The site on this (S)-ureidoglycine aminohydrolase cupin domain-containing protein posed a problem of mixed chemistry. Its strands set aromatic and aliphatic side chains among charges of both signs, so a binder had to cover nonpolar surface without leaving polar groups short of partners.

Target sequence: MPLERIRLDDDSSFTAPTPVGAPLGQPVAHACTAGHRNVPDGKGSTGVWECSPGQFRRQVMEAEYSYIVSGEGSFTPDDGETIEFRAGDALYFTANTQGTWTIRQAVRKTYLILG

Starting nanobody (VHH): EVQLVESGGGLVQPGGSLRLSCAASGFTFSDFFMSWVRQAPGKGLEWVATIYSKDDDADYVDSVQGRFTISRDNAKKSLYLQMNSLRAEDTAVYYCARMHDEYETYNTDPGKRGQGTLVTVSS

Computed backbone of the complex, before any changes:
């Protein structure tokens, strides 16, 4: 597999933002992605995600490692304690995590989904 | 592979009711949050309702709260939307979608929603 570089600061490569599903109140967050691709030989994918402020429910089907490029917020698992995060943090989600995002400043993050 | 097939749309008078169905295949249906989204003429996609993977927990957009009920039958791999007290502004193509966690919105991946079923509310 050849080396690939992912530019985390290339604004022109994002899809058009659309409203998240299952929003909780106002504002309604909008999300978009850049450079989504499958990893070779594996079950997994990687890319960049951006999300505007808002609160919404999420299901994390596969384990995921993410790095927060910019912004801040929290994630509250349905059965766990709220985790605060900001630019420079990494998040690790175990598979089948269900919970709630609270995005306070627009978040950009890069992710590796471990299939 | 993944298939979602909506049905049950039609022409109905204001105040009337319809029940939409979605037949799912190609994935473990019970593992996924499932959603209905709709597209009114000349508009973008609007989220309508989501039913979560466990039991009957669900959320709705404010404009349909109390009028629409989302439900699922995991044994039949089917998703439903009971629409009561229909209004002209409910006129749209309704799509069944997985709430997929691959960091794509529900409207940007054709494999994440079906072809849709048209609901027209008109007197």
């Amino acid at each position: 597999m050849p080396l690939e570089r992912i530019r985390l600061d290339d604004d022109s490569s994002f899809t058009a933002p659309t409203p998240v599903g299952a929003p909780l109140g106002q504002p309604v967050a909008h999300a978009c992605t850049a450079g989504h691709r499958n990893v070779p030989d594996g079950k997994g994918s990687t890319g960049v995600w951006e999300c505007s402020p808002g609160q919404f429910r999420r299901q994390v089907m596969e384990a995921e490692y993410s790095y927060i490029v910019s912004g801040e917020g929290s994630f509250t698992p349905d059965d766990g304690e709220t985790i605060e995060f900001r630019a420079g943090d990494a998040l690790y989600f175990t598979a089948n995590t269900q919970g709630t995002w609270t995005i306070r400043q627009a978040v950009r993050k890069t992710y590796l989904i471990l299939g | 592979e993944v298939q979602l097939v909506e049905s049950g749309g039609g022409l109905v008078q204001p105040g009337g009711s319809l029940r939409l169905s979605c037949a799912a295949s190609g994935f473990t249906f019970s593992d996924f949050f499932m959603s209905w989204v709709r597209q009114a003429p000349g508009k973008g996609l609007e989220w309508v309702a989501t039913i979560y993977s466990k039991d009957d927990d669900a959320d709705y957009v404010d404009s349909v709260q109390g009028r629409f009920t989302i439900s699922r039958d995991n044994a039949k791999k089917s998703l439903y939307l009971q629409m009561n007290s229909l209004r002209a502004e409910d006129t749209a193509v309704y799509y069944c979608a997985r709430m997929h966690d691959e960091y794509e919105t529900y409207n940007t991946d054709p494999g994440k929603r079906g072809q849709g079923t048209l609901v027209t509310v008109s007197s």

All structures and binding effects were computed rather than measured. Numbering runs sequentially along each chain, and residues belong to the nanobody unless assigned to the target. Each variant was made from, and compared with, the best design so far, called the reference.

## F33W and N107E

According to the prediction, the F33W/N107E variant bound better than the starting design. In CDR1, F33 had rested against target Q59 and Q98. The larger tryptophan kept those contacts and the backbone hydrogen bond to target Q59, while also reaching target R57 and R58. In CDR3, E107 settled against target T18, which asparagine had only grazed. Broader packing probably helped, although neither mutation was tested alone. Both entered the reference.

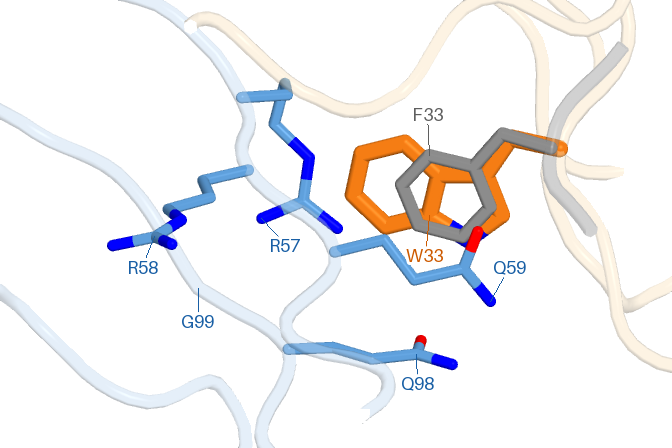
F33W beside target R57, R58, Q59 and Q98, with the old side chain gray, the new one orange and target residues blue. Dashes in these pictures mark polar contacts in a single prediction; some don't hold up in repeat predictions, and the text doesn't count them.

## S53T

For S53T, the predicted verdict was a gain. Both hydroxyl side chains at this CDR2 position hydrogen-bonded to target Q98. New bonds appeared from W33 to target Q98 and from Y106 to the backbone of target G21. Threonine's branching may have steadied the local geometry, and it was carried forward.

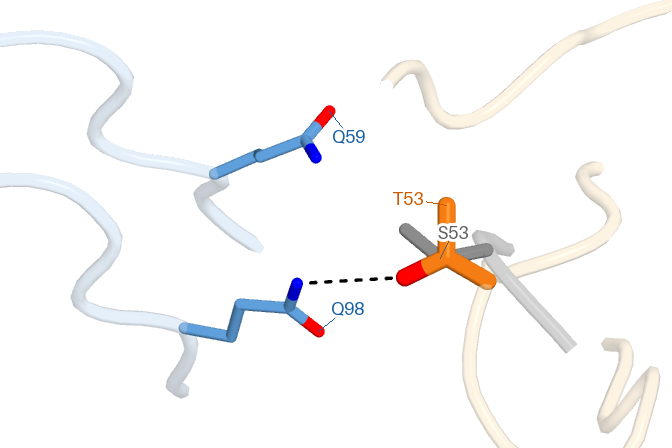
S53T with target Q59 and Q98.

## D31T

All told, the D31T variant was predicted to bind about as well as the reference. This CDR1 residue bonded to target Q59 through its backbone, which plausibly made the side chain exchangeable. Elsewhere, H100 replaced Y106 against target G21. The reference kept D31.

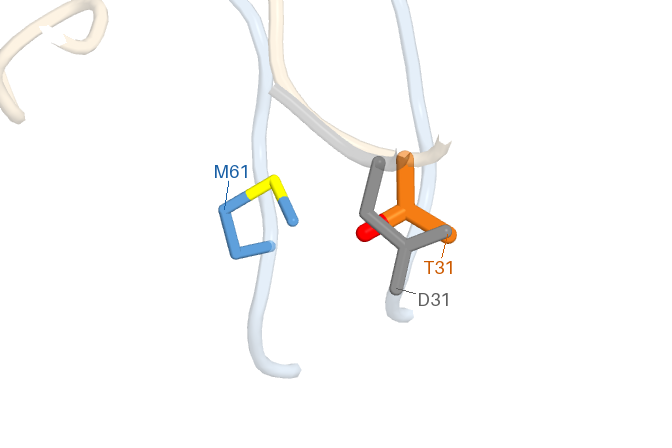
D31T near target M61.

## Y103P

The prediction had Y103P binding worse than the reference. This CDR3 tyrosine had lain against target T33, W49, E64, K109, Y111 and I113, hydrogen-bonding to target R58, E64 and K109. Proline retained only the packing with target T33, W49 and Y111. A large ring with a polar tip apparently suited this mixed pocket better, and Y103 stayed.

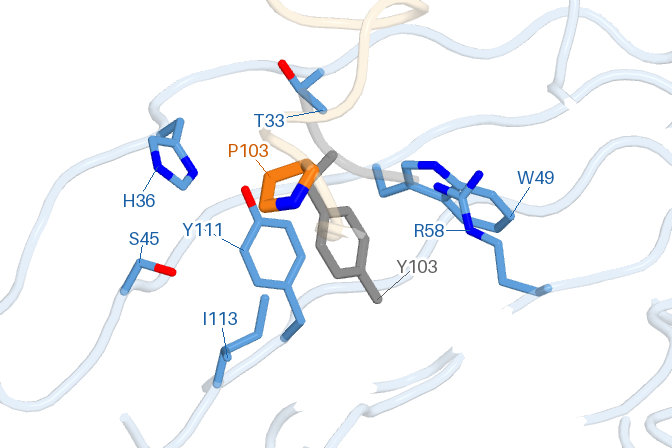
Y103P among target T33, W49, R58, Y111 and I113.

## D101G

The computed verdict on D101G was a loss. Direct contacts explained little, since this CDR3 aspartate only brushed target I113, and glycine only brushed target R58 and Q59. Glycine may have loosened the loop, and the bonds from W33 and T53 to target Q98 also disappeared. D101 was retained.

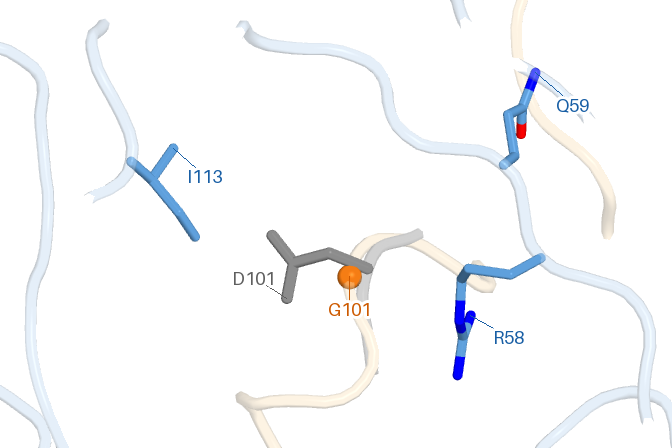
D101G with target R58, Q59 and I113.

## Y103H and E104S

Taken together, Y103H and E104S weakened predicted binding. The smaller histidine still met target W49, Y111 and I113, but among tyrosine's hydrogen bonds it kept only the one to target K109. Next door in CDR3, serine lost the glutamate's bond to target H36. Either shortening could have been responsible, and neither was kept.

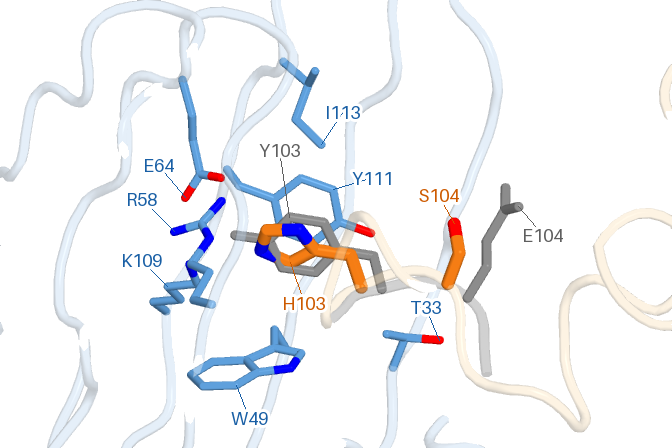
Y103H and E104S with target W49, R58, E64, K109 and Y111.

## T50S

By the prediction, T50S bound less well than the reference. In CDR2, threonine had leaned on target A22, whereas serine scarcely reached target G21 and A22. The missing methyl group may have supported either that loop contact or the nanobody's own structure. T50 remained.

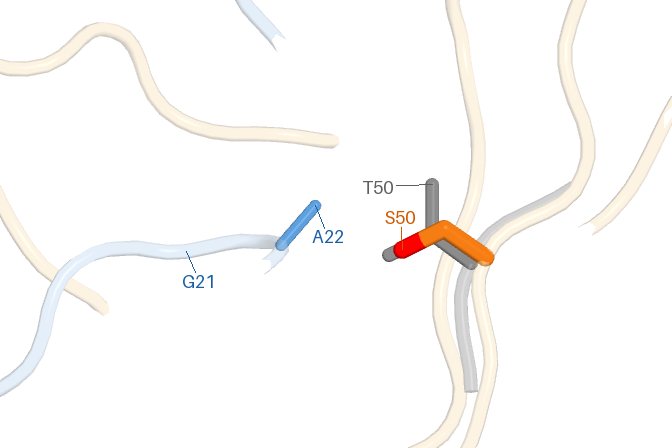
T50S beside target G21 and A22.

## D31E and E102D

Pairing D31E with E102D brought a predicted loss. E31 preserved the backbone bond to target Q59. In CDR3, E102 had formed salt bridges with target R58 and K109, hydrogen-bonded to target W101 and lain against target W49, while aspartate made only glancing contacts. Having the same charge on a shorter arm was the likelier problem, although the pairing left this unproven. Both mutations were dropped.

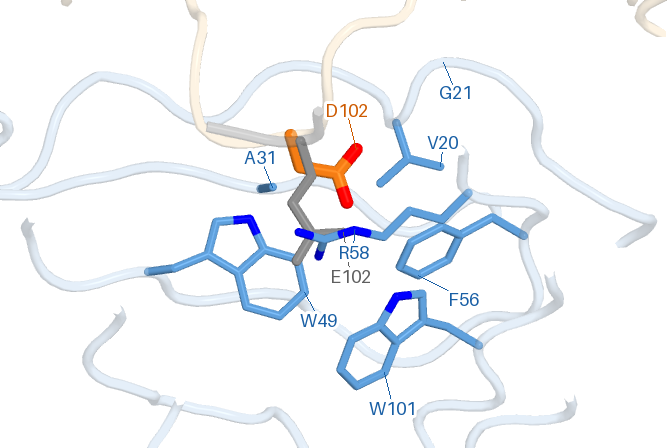
E102D among target W49, F56, R58 and W101.

## T105S

Overall, the T105S variant was predicted to bind more strongly. At this CDR3 position, threonine had hardly met target T18, whereas serine nestled against it. Removing a methyl group perhaps allowed a closer approach. S105 joined the reference.

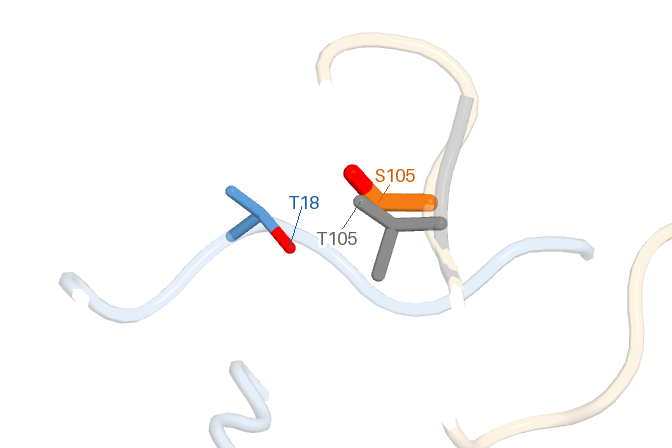
T105S beside target T18.

## W33H and Y103I

According to the prediction, W33H with Y103I bound far worse than the reference. No reliable bound arrangement emerged, so the new contacts could not be read. Shrinking both aromatics probably sacrificed packing along target R57 to Q59 and in the pocket around target Y111, where isoleucine also offered no hydroxyl. The reference stood.

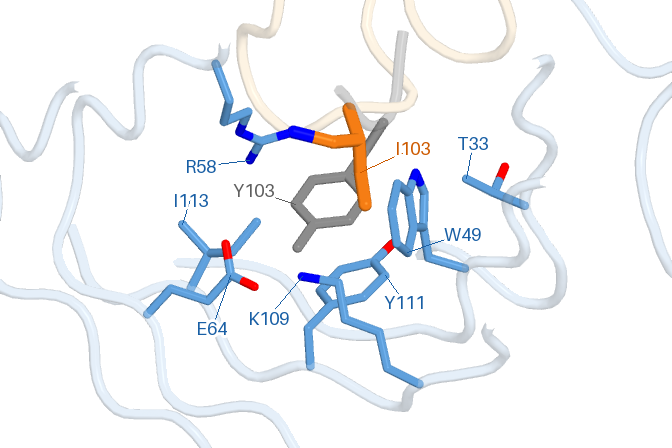
Y103I with target W49, E64, K109, Y111 and I113.

## M99P

For M99P, the computed verdict was a large loss. Methionine at the start of CDR3 had covered target G21 and A22, while proline made no lasting contact. S105 also let go of target T18, and Y106 of target G21, suggesting that proline's constrained backbone disturbed more of CDR3. M99 stayed.

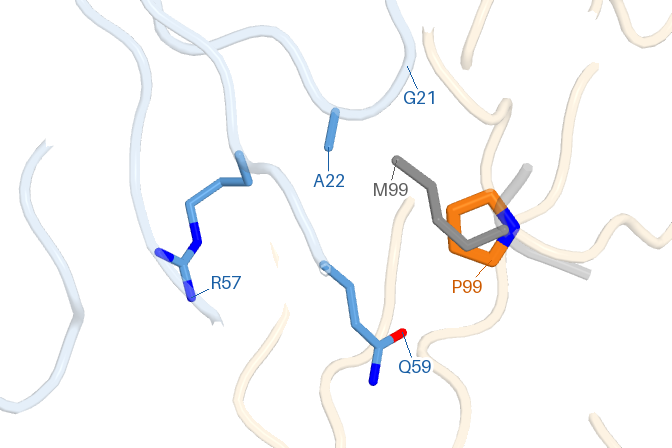
M99P near target G21, A22, R57 and Q59.

## M99R and E102D

All told, the M99R/E102D variant was expected to bind much more weakly. Arginine still touched target G21 but lost target A22 and brought a positive charge near target R58. D102 kept a salt bridge to target R58 while losing the links to target K109 and W101. Repulsion and reduced reach may both have contributed, and neither mutation was retained.

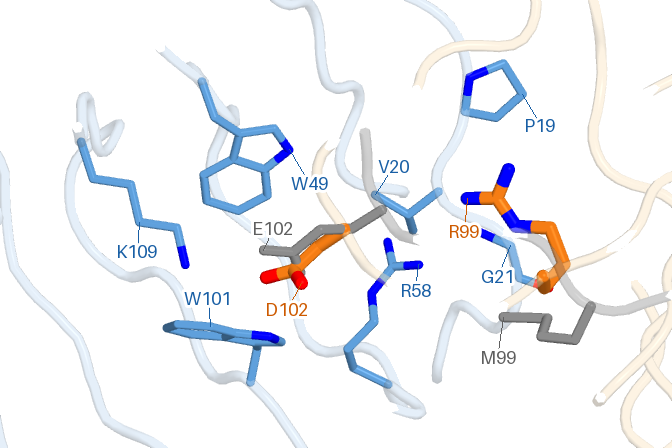
M99R and E102D with target G21, W49, R58, W101 and K109.

## E102P

The prediction placed E102P far below the reference. Proline preserved the backbone bond to target W49 and packing against target W49 and R58. It gave up the salt bridges to target R58 and K109 and all contact with target W101. This single mutation suggested that glutamate's polar contacts mattered, although proline may also have reshaped the loop. E102 was kept.

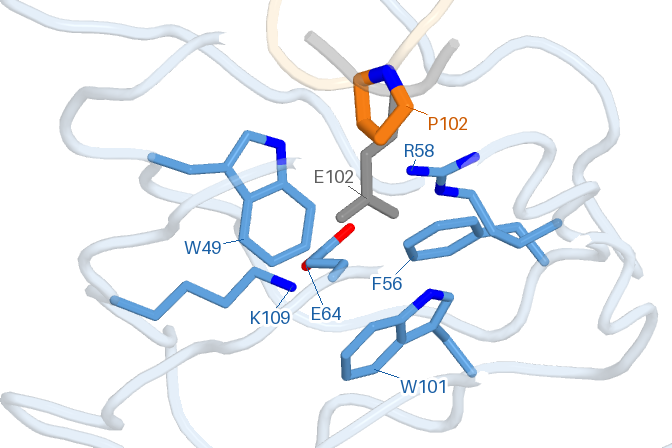
E102P among target W49, R58, E64, W101 and K109.

## T50S with S105 present

Applied to the reference carrying S105, T50S again gave a predicted loss. This time both threonine and serine merely skimmed target G21 and A22, so contacts did not explain the result. A role for threonine within the nanobody would fit both comparisons. T50 remained.

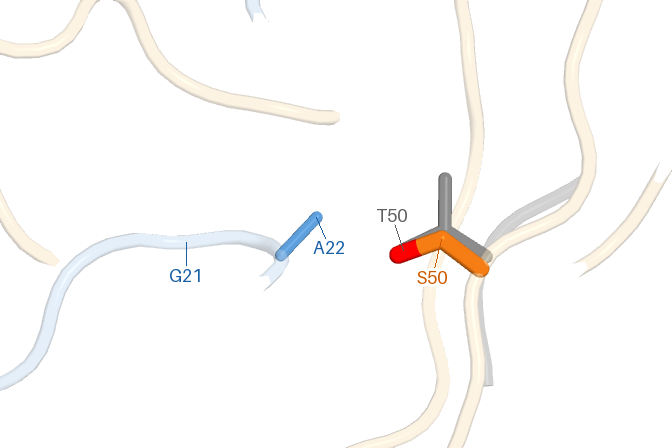
T50S near target G21 and A22.

## F32N

Overall, F32N made predicted binding much weaker. The CDR1 phenylalanine had rested on target M61, a favorable pairing of an aromatic ring with a sulfur-containing side chain. Small, polar asparagine hardly reached target Q59 or M61, and W33 and T53 lost their bonds to target Q98. The ring may therefore have helped seat neighboring residues too, and it was retained.

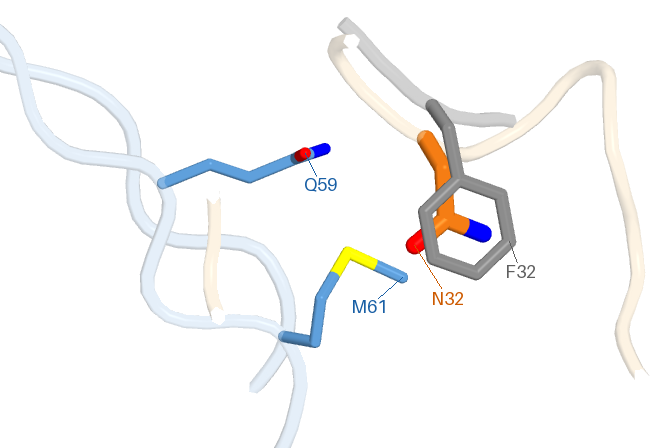
F32N beside target Q59 and M61.

## M99T and Y103Q

As modelled, the M99T/Y103Q variant bound far worse than the reference. Threonine lost methionine's hold on target G21 and A22. Glutamine touched target T33 and bonded to target H36, but abandoned target W49, E64, K109, Y111 and I113. The new bond apparently could not offset these losses, though each mutation's share was unresolved. Neither was adopted.

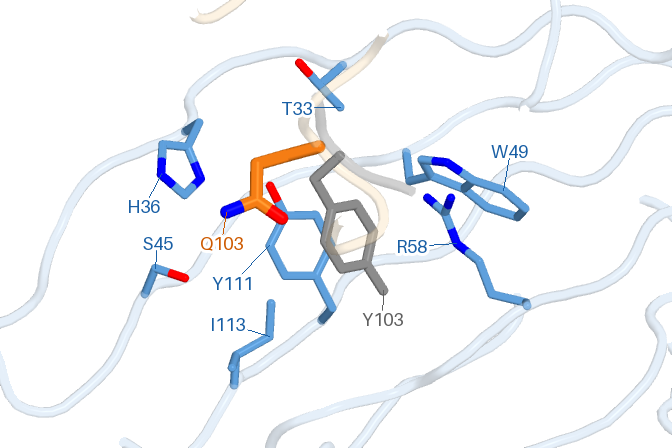
Y103Q with target T33, H36, W49, Y111 and I113.

## What the predictions favored

The best design carried F33W, S53T, T105S and N107E. It was predicted to bind far better than the start, with a confidently modelled interface.

Final sequence: EVQLVESGGGLVQPGGSLRLSCAASGFTFSDFWMSWVRQAPGKGLEWVATIYTKDDDADYVDSVQGRFTISRDNAKKSLYLQMNSLRAEDTAVYYCARMHDEYESYETDPGKRGQGTLVTVSS

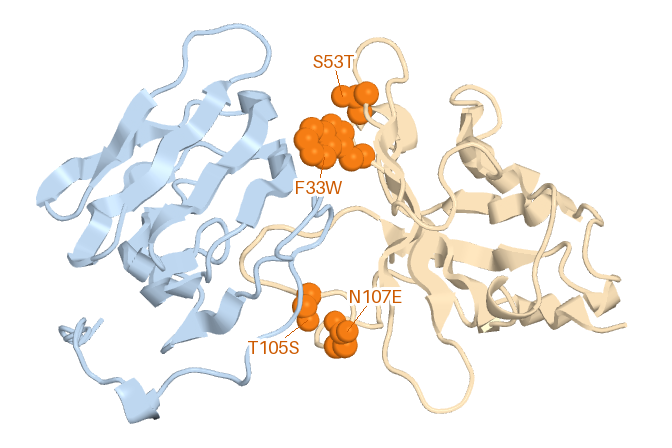
The final complex, with the target pale blue, the nanobody pale orange and side chains differing from the start as orange spheres.

In CDR3, the predictions favored side chains that combined packing with polar bonding. Tyrosine at 103 lay against target W49, Y111 and I113 while bonding to target E64 and K109. Glutamate at 102 reached target R58, K109 and W101 despite the like charge of nearby target E64. Long, uncharged methionine at 99 covered target G21 and A22, with Y106 and framework W47 on the same loop. Aspartate was preferred to glycine at 101 and formed a salt bridge with target R58 in the final model.

In CDR1, the favored residues were aromatic: phenylalanine at 32 against target M61, and tryptophan at 33 along target R57 to Q59, although its benefit was never separated from that of E107. The choice between small hydroxyl residues depended on position, with threonine preferred at 50 and 53 and serine at 105. Position 31, which bonded through its backbone, tolerated threonine.

The predictions argued against proline at 99, 102 or 103 and against asparagine at 32. Less directly, through paired mutations, they also disfavored shortening the acid at 102, shrinking the aromatics at 33 and 103, and placing a positive charge at 99 near target R58.